The target was the nucleotidyl transferase AbiEii toxin of a type IV toxin–antitoxin system from Rhodanobacteraceae; the sequence used may be a single domain of the protein.

Target sequence: MNLFPTTGTAPLLGQTLAACVPELRRRCSDPWAVIGSAAAWLAGADVEVADVDVLTSARDARSLVRHWQGRLLDTAGLKDADRFRSHFARFDFPLPVEVMGDLEVARPEGWRRVHVGATTLVQIDRLSVPIPTLDEQLRLLECFGRPKDRLRAGLLTHLRDAPA

The site combined three kinds of surface. Helical residues from Thr6 to Ala18, joined by Trp41 and Leu42, supplied a largely nonpolar face. Strand residues Val122 to Ile124 and Leu127 lay beside it, and loops contributed Gly44, Ala45 and two acidic residues, Asp46 and Asp125.

The binder was a 67-residue helical minibinder.

Starting binder sequence: MDDRELTPNERLTLALLFRHYRAEFGDGPSSAEFDAMSPAELRRAGREFFRELGGDDFEEFLAEAAR

Folding the sequences together gives this model.
């Protein structure tokens, strides 16, 4: 069993969080959280982490573009523009940091704002990283509905159901 | 050798490793215990936890954090 495909991830993830989390705490005026594969990894799931996804408001996303100008890679938006839209920016950290302001997902009834209802603070040495609770991560993955989201949901469901 | 101070990134990398170990096995030092461990203790435990998680070159793993 390949239990540790994320072996190279931990050092880069750590470097990225150390560089960006203090700035996010200082600069964001609205609630924010790390979501996606990094949040799943921090919750204990054995997933690959290629970037750090941050959910926040559009005004915080714009503010971060100003503060992190020297790191700005692009603002082209998420790949699945027919499924997702946001005030998007990607920044050059050891792992790319992707900020999604006022993220929305396409639903049959129209575009819906993505919310994180409950968060928890993951304490990693001196860093406090807000991520969605396991239940909220599962709800978000169901909302996103991509094949990779379903695979990740399976890993998180297993983690939630494991004995304490 | 193991007494050498950990860089901030090495320490953070070990904290992440210990977190994953606790998630997988339900065991290991708490966050408070981690804070009290010496560099030698952290490296020794980290090496063991890394191996138990299926890792195969702890020195290279940790060296990436020191970059």

Its first helix supplied most of the contacts. Leu12 and Leu16 packed on nonpolar target residues, Arg11 paired with the target's Asp125, and Arg19 and His20 reached the backbone around Trp41 and Leu42. Phe50, Leu53 and Phe61, from later helices, covered the target's Phe4, Thr7, Ala10 and Pro11. Every structure and outcome below is a computed prediction; no binding was measured in an assay. Each variant was compared with the current lead, meaning the best design up to that point.

Variant 1: E24K

Glu24 sat toward the end of the binder's first helix and made no steady contact with the target. The substitution reversed its charge. The binding call was a predicted improvement over the starting design, and E24K became the current lead. Lys24 packed on the target's Gly44 and formed a salt bridge with Asp46. The likely reason is charge: a positive side chain suits an acidic loop better than a negative one.

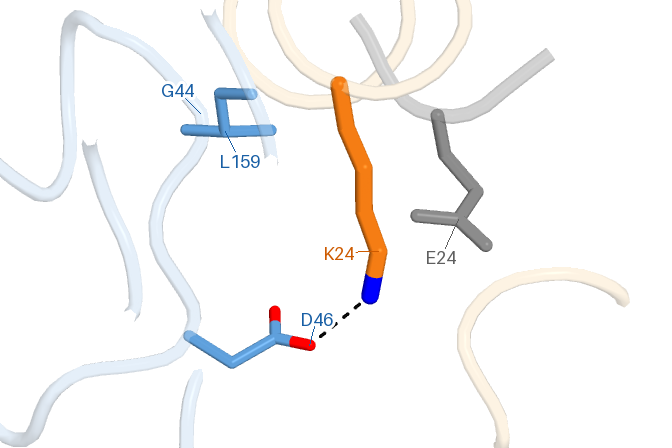
Close-up of E24K, with the old side chain in gray, the new one in orange and the target's Gly44, Asp46 and Leu159 in blue. Only one of the repeated predictions is pictured each time, with dashes for its possible hydrogen bonds; the text counts only contacts that most of the models share.

Variant 2: R19K

In the current lead, Arg19 of helix 1 hydrogen-bonded to the backbone of the target's Leu42 and packed on Leu42, Val122 and Ile124. The substitution kept the positive charge but changed the side chain's shape. It was classified as strongly affinity-reducing in the prediction, and the lead stayed as it was. Lys19 retained only the packing on Val122, and Lys24 lost its packing on Gly44. Charge alone apparently did not replace what arginine's larger end group had provided here.

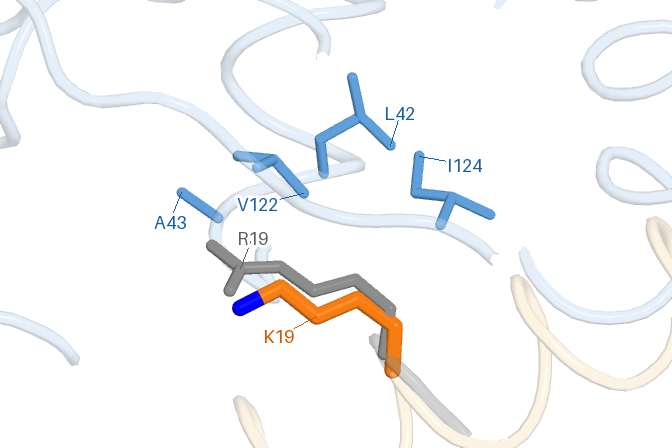
Close-up of R19K beside the target's Leu42, Ala43, Val122 and Ile124.

Variant 3: F61Y

Phe61, in the binder's last helix, packed on the target's Thr7, Ala10 and Pro11. The substitution added a hydroxyl group to the ring. The predicted outcome was a large loss of affinity, so Phe61 was retained. Tyr61 gained a hydrogen bond to the backbone of Thr7 but no longer packed on Ala10, and His20 lost a hydrogen bond to Asp46. A plausible reading is that the added polar group suited this mostly nonpolar patch poorly, despite its new bond.

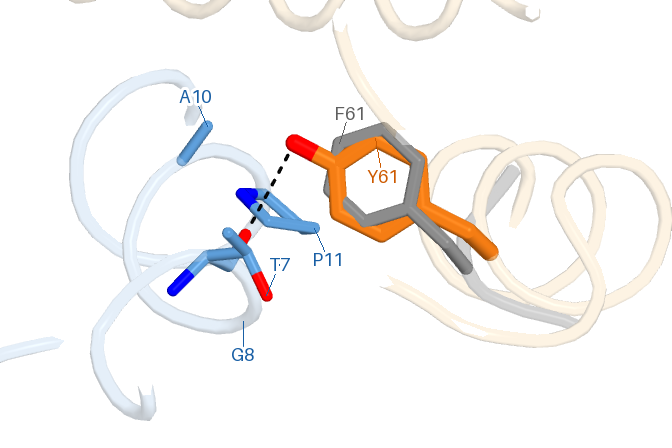
Close-up of F61Y beside the target's Thr7, Gly8, Ala10 and Pro11.

Variant 4: K24T

This substitution returned to position 24, where Lys24 packed on the target's Gly44 and paired with Asp46. Threonine is shorter and uncharged. The model suggested that K24T severely hindered recognition of the target, and Lys24 stayed in the lead. Thr24 made no steady contact, and Arg19 lost its packing on Leu42 and Ile124. Together with E24K, this supports the inference that a positive charge near Asp46 was useful.

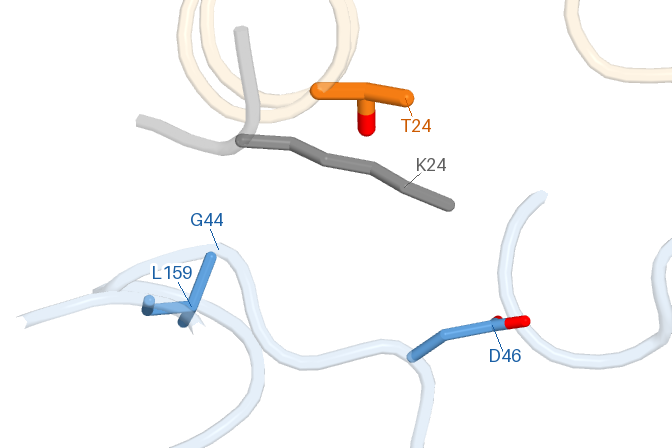
Close-up of K24T beside the target's Gly44, Asp46 and Leu159.

Variant 5: L16W

Leu16, near the middle of helix 1, packed on the target's Ala10, Leu13, Trp41 and Ile124. The substitution put a much larger aromatic side chain in its place. Against the current lead, the variant was predicted to underperform by a wide margin, and it was not carried forward. The model did not settle on a reliable placement for the binder, so no new contacts can be described. Tryptophan was probably too bulky for a space that leucine had filled.

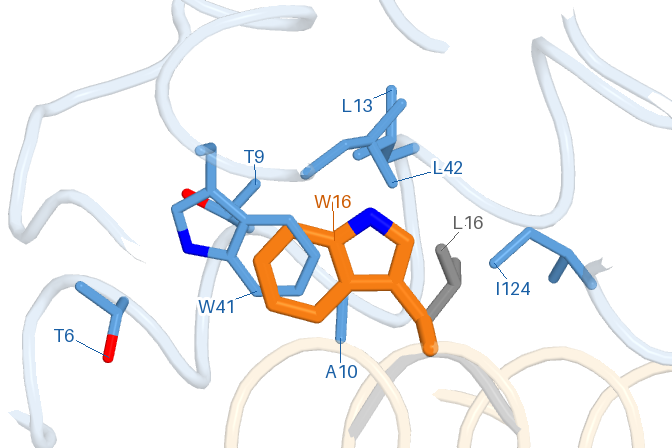
Close-up of L16W, laid onto the earlier design's pose, beside target residues including Ala10, Leu13, Trp41 and Ile124.

Variant 6: L17A

Leu17, the next residue along helix 1, had no steady contact with the target. The substitution cut its side chain back to a single methyl group. L17A was nevertheless predicted to be highly unfavorable for binding, and the lead was unchanged. Ala17 also made no steady contact, while Arg19 lost its packing on Leu42 and Ile124. The direct contacts do not explain so large an effect; lost nonpolar bulk within the binder itself is one possibility.

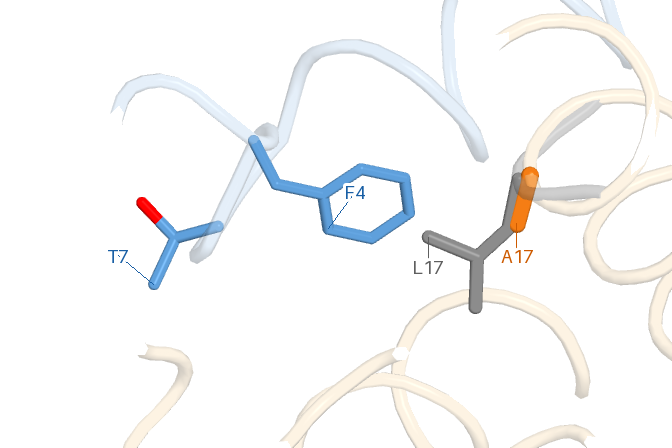
Close-up of L17A, with the target's Phe4 and Thr7.

Variant 7: L16V

At position 16, Leu16 still packed on the target's Ala10, Leu13, Trp41 and Ile124. Valine is also nonpolar, but smaller. The binding call was a predicted steep weakening relative to the current lead, which kept its leucine. Again the modelled complex gave no dependable pose, and new contacts could not be assigned. The likely problem was size, with valine too short to fill leucine's place.

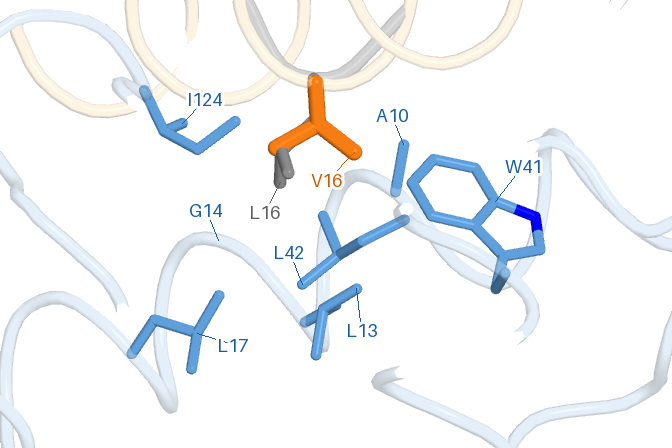
Close-up of L16V, laid onto the earlier design's pose, beside target residues including Ala10, Leu13, Trp41 and Ile124.

Variant 8: L16K

The same leucine, with the same four target contacts, was next replaced by a long, positively charged side chain. L16K was classified as strongly affinity-reducing by prediction, and Leu16 remained. The binder's position could not be modelled with confidence. A charged group was probably a poor match for the nonpolar surroundings of Ala10, Leu13, Trp41 and Ile124.

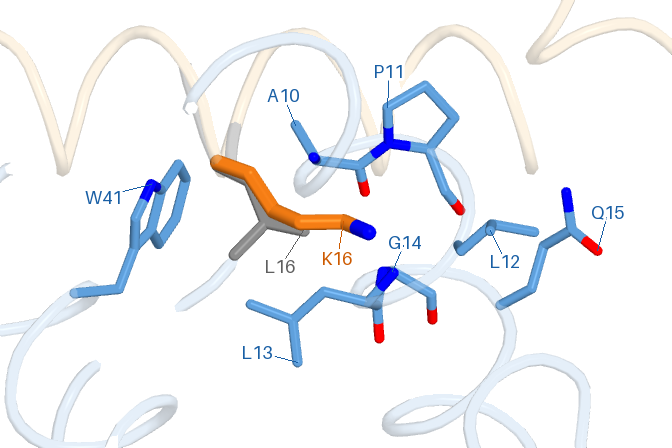
Close-up of L16K, laid onto the earlier design's pose, beside target residues including Ala10, Leu13 and Trp41.

Variant 9: F50Y

Phe50, in helix 3, packed on the target's Thr7. The substitution added a hydroxyl group while keeping the aromatic ring. The predicted outcome was essentially no change in affinity, and the lead kept Phe50. Tyr50 packed on Phe4 instead of Thr7. One aromatic contact had been exchanged for another, which may be why the two designs ranked so closely.

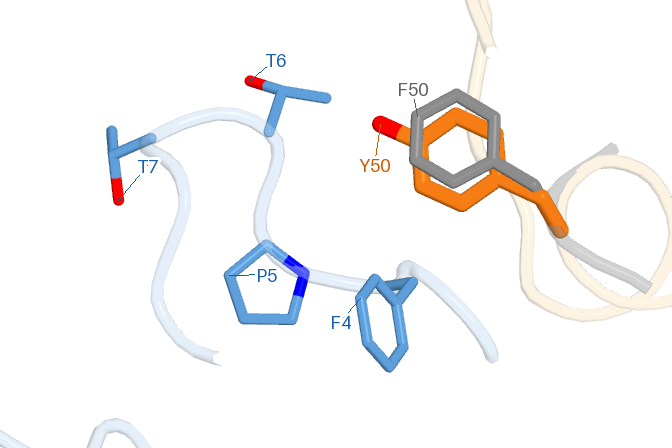
Close-up of F50Y beside the target's Phe4, Pro5, Thr6 and Thr7.

Variant 10: R19E

Arg19 was again the residue changed; it hydrogen-bonded to the backbone of the target's Leu42 and packed on Leu42, Val122 and Ile124. Glutamate reversed its charge. The model suggested that R19E greatly hindered recognition of the target, and the substitution was dropped. No trustworthy pose emerged. A shorter, negatively charged side chain probably could not reproduce arginine's combination of packing and hydrogen bonding.

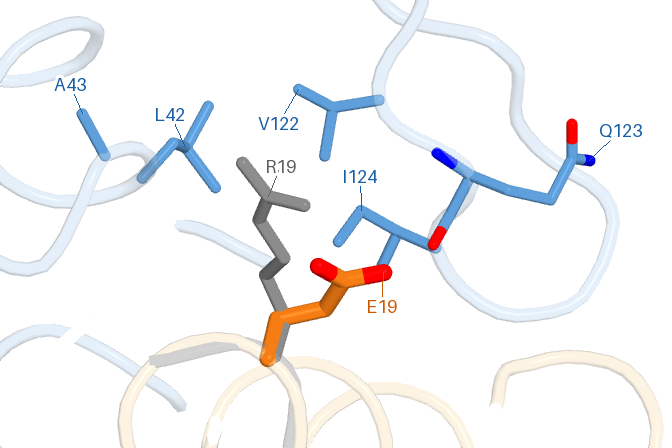
Close-up of R19E, laid onto the earlier design's pose, beside the target's Leu42, Ala43, Val122, Gln123 and Ile124.

Variant 11: R11Y

Arg11, early in helix 1, packed on the target's Asp125 and formed a salt bridge with it. The substitution exchanged the charge for an aromatic ring. Against the current lead, the variant was predicted to underperform plainly, though not by the widest margins seen so far, and Arg11 stayed. Tyr11 made no steady contact, although Leu17 gained packing on Thr7. Loss of the charge pairing with Asp125 is the simplest explanation.

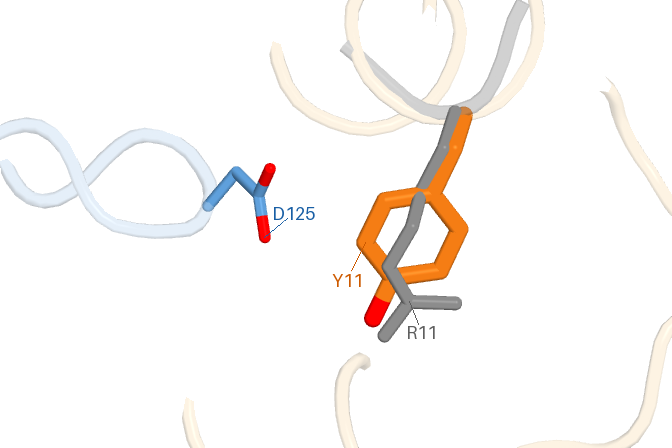
Close-up of R11Y beside the target's Asp125.

Variant 12: H20R

His20 lay one helical turn before Lys24. It packed on the target's Trp41 and Gly44 and hydrogen-bonded to Asp46 and to the backbone of Trp41. Arginine is longer and carries a full positive charge. H20R was predicted to be favorable for binding and became the current lead. Arg20 formed a salt bridge with Asp46, hydrogen bonds to Thr6, Thr7 and the backbone of Trp41 and Ala45, and packing on Thr7 and Trp41. Its greater reach and charge probably account for the gain.

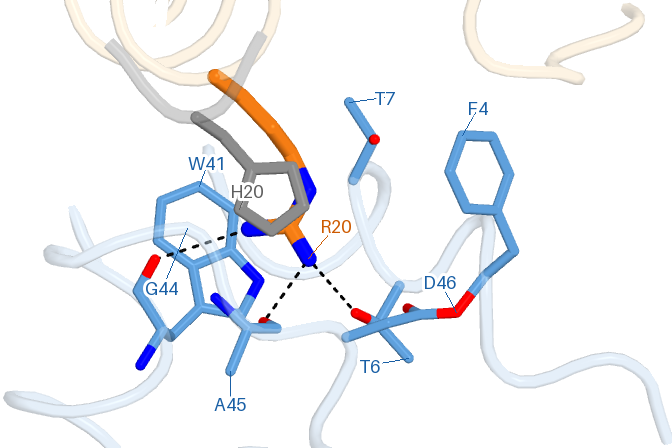
Close-up of H20R beside target residues including Thr6, Thr7, Trp41, Ala45 and Asp46.

Variant 13: R19V

In the new lead, Arg19 hydrogen-bonded to the backbone of the target's Leu42 and packed on Val122. Valine removed both the charge and the hydrogen-bonding group. The binding call was predicted to be about level with the current lead, which was kept. Val19 still packed on Val122, while Leu12 lost several contacts and Arg11, Leu16 and Arg20 each gained one. Retained nonpolar packing may have offset the lost hydrogen bond, but that is uncertain, since R19K also kept this packing and fared badly in the earlier lead.

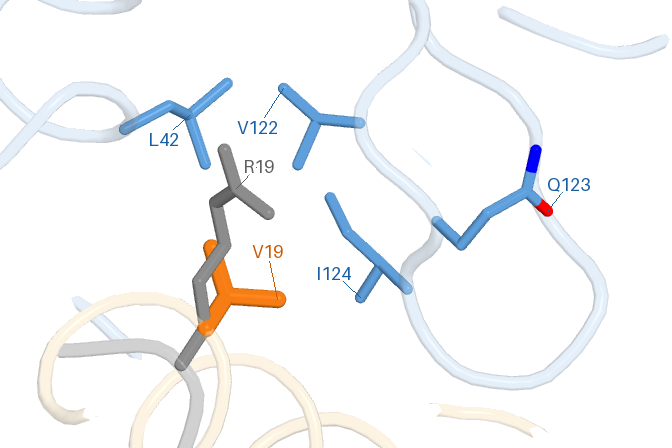
Close-up of R19V beside the target's Leu42, Val122, Gln123 and Ile124.

Variant 14: N9D

Asn9, near the start of helix 1, packed on the target's Gln15. The substitution kept nearly the same size but added a negative charge. N9D was classified as close to affinity-neutral in the prediction, and Asn9 was retained. Asp9 packed on Gln15 as before. The similar size and unchanged contact fit the small effect.

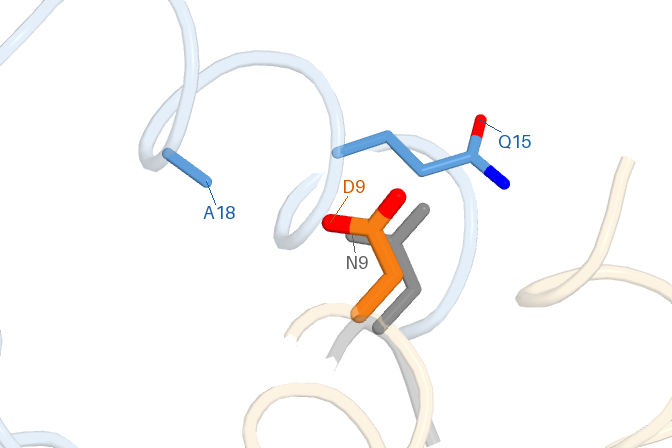
Close-up of N9D beside the target's Gln15 and Ala18.

Variant 15: A65E

Ala65, in the loop at the binder's C-terminal end, only grazed the target's Pro11 and Gln15. Glutamate is longer and negatively charged. The predicted outcome was a gain of affinity, and A65E was carried forward as the current lead. Glu65 itself made only slight contact with Leu12 and Gln15. The neighboring Ala66, however, gained a backbone hydrogen bond to Gln15 and packing on Pro94, while Arg20 lost its salt bridge with Asp46. These mixed changes leave the cause unclear; a shift of the loop may have helped.

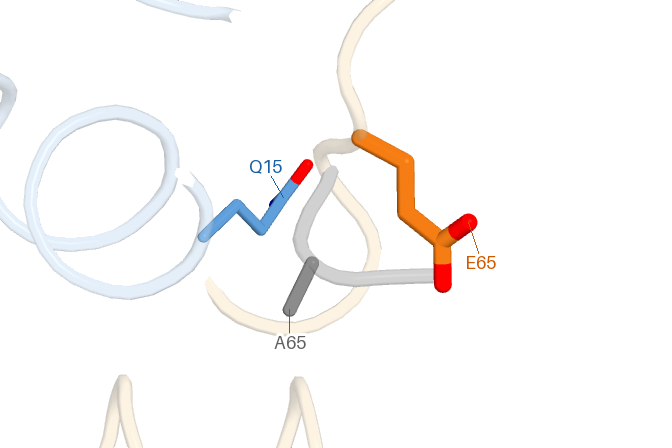
Close-up of A65E, with the old binder laid onto the new pose, beside the target's Gln15.

Variant 16: A15N

Ala15, on the contact face of helix 1, packed on the target's Ile124 and Asp125. Asparagine is larger and polar. The model suggested that A15N severely hindered recognition of the target, and Ala15 was kept. Asn15 gained a hydrogen bond to Asp125 and still packed on Ile124. The new bond evidently did not compensate in the prediction, perhaps because the position favors a small side chain.

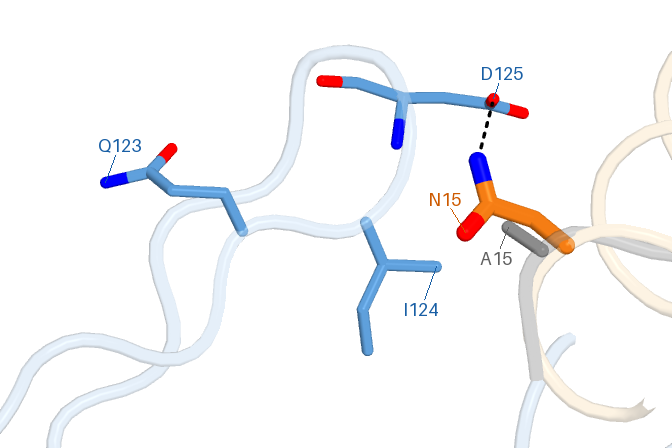
Close-up of A15N beside the target's Gln123, Ile124 and Asp125.

Final design

The best design overall carried E24K, H20R and A65E. It was predicted to be far better than the starting design, with a confidently modelled interface.

Final binder sequence: MDDRELTPNERLTLALLFRRYRAKFGDGPSSAEFDAMSPAELRRAGREFFRELGGDDFEEFLAEEAR

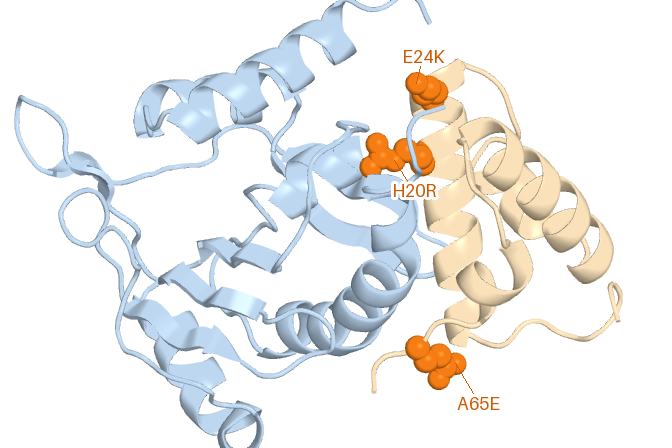
The whole final complex, with the target in pale blue, the binder in pale orange and the side chains that differ from the start as orange spheres.

What this target wants from a binder

The predictions favored a first helix with a nonpolar center and positive charge on either side. Leucine was the best choice tested at position 16, facing Ala10, Trp41 and Ile124; larger, smaller and charged replacements all failed badly. Position 15 favored small alanine over asparagine, and position 61 favored phenylalanine over tyrosine. Position 50 accepted either aromatic residue.

Near the acidic residues, arginine at position 11 suited Asp125, while lysine at 24 and arginine at 20 suited the loop containing Asp46. The last model showed no salt bridge from either residue to Asp46, so the exact pairing there remains uncertain. Position 19 depended on context: lysine and glutamate were poor in the earlier lead, yet valine matched arginine once Arg20 was present.

The predictions advise against trimming Leu17, even though it lacked a steady target contact, and against trading nonpolar packing for a single new hydrogen bond. Glutamate at position 65 was favored, for reasons the contacts do not settle. The binder's Asp35 remained close to the like-charged Asp125, a possible weakness that no variant tested.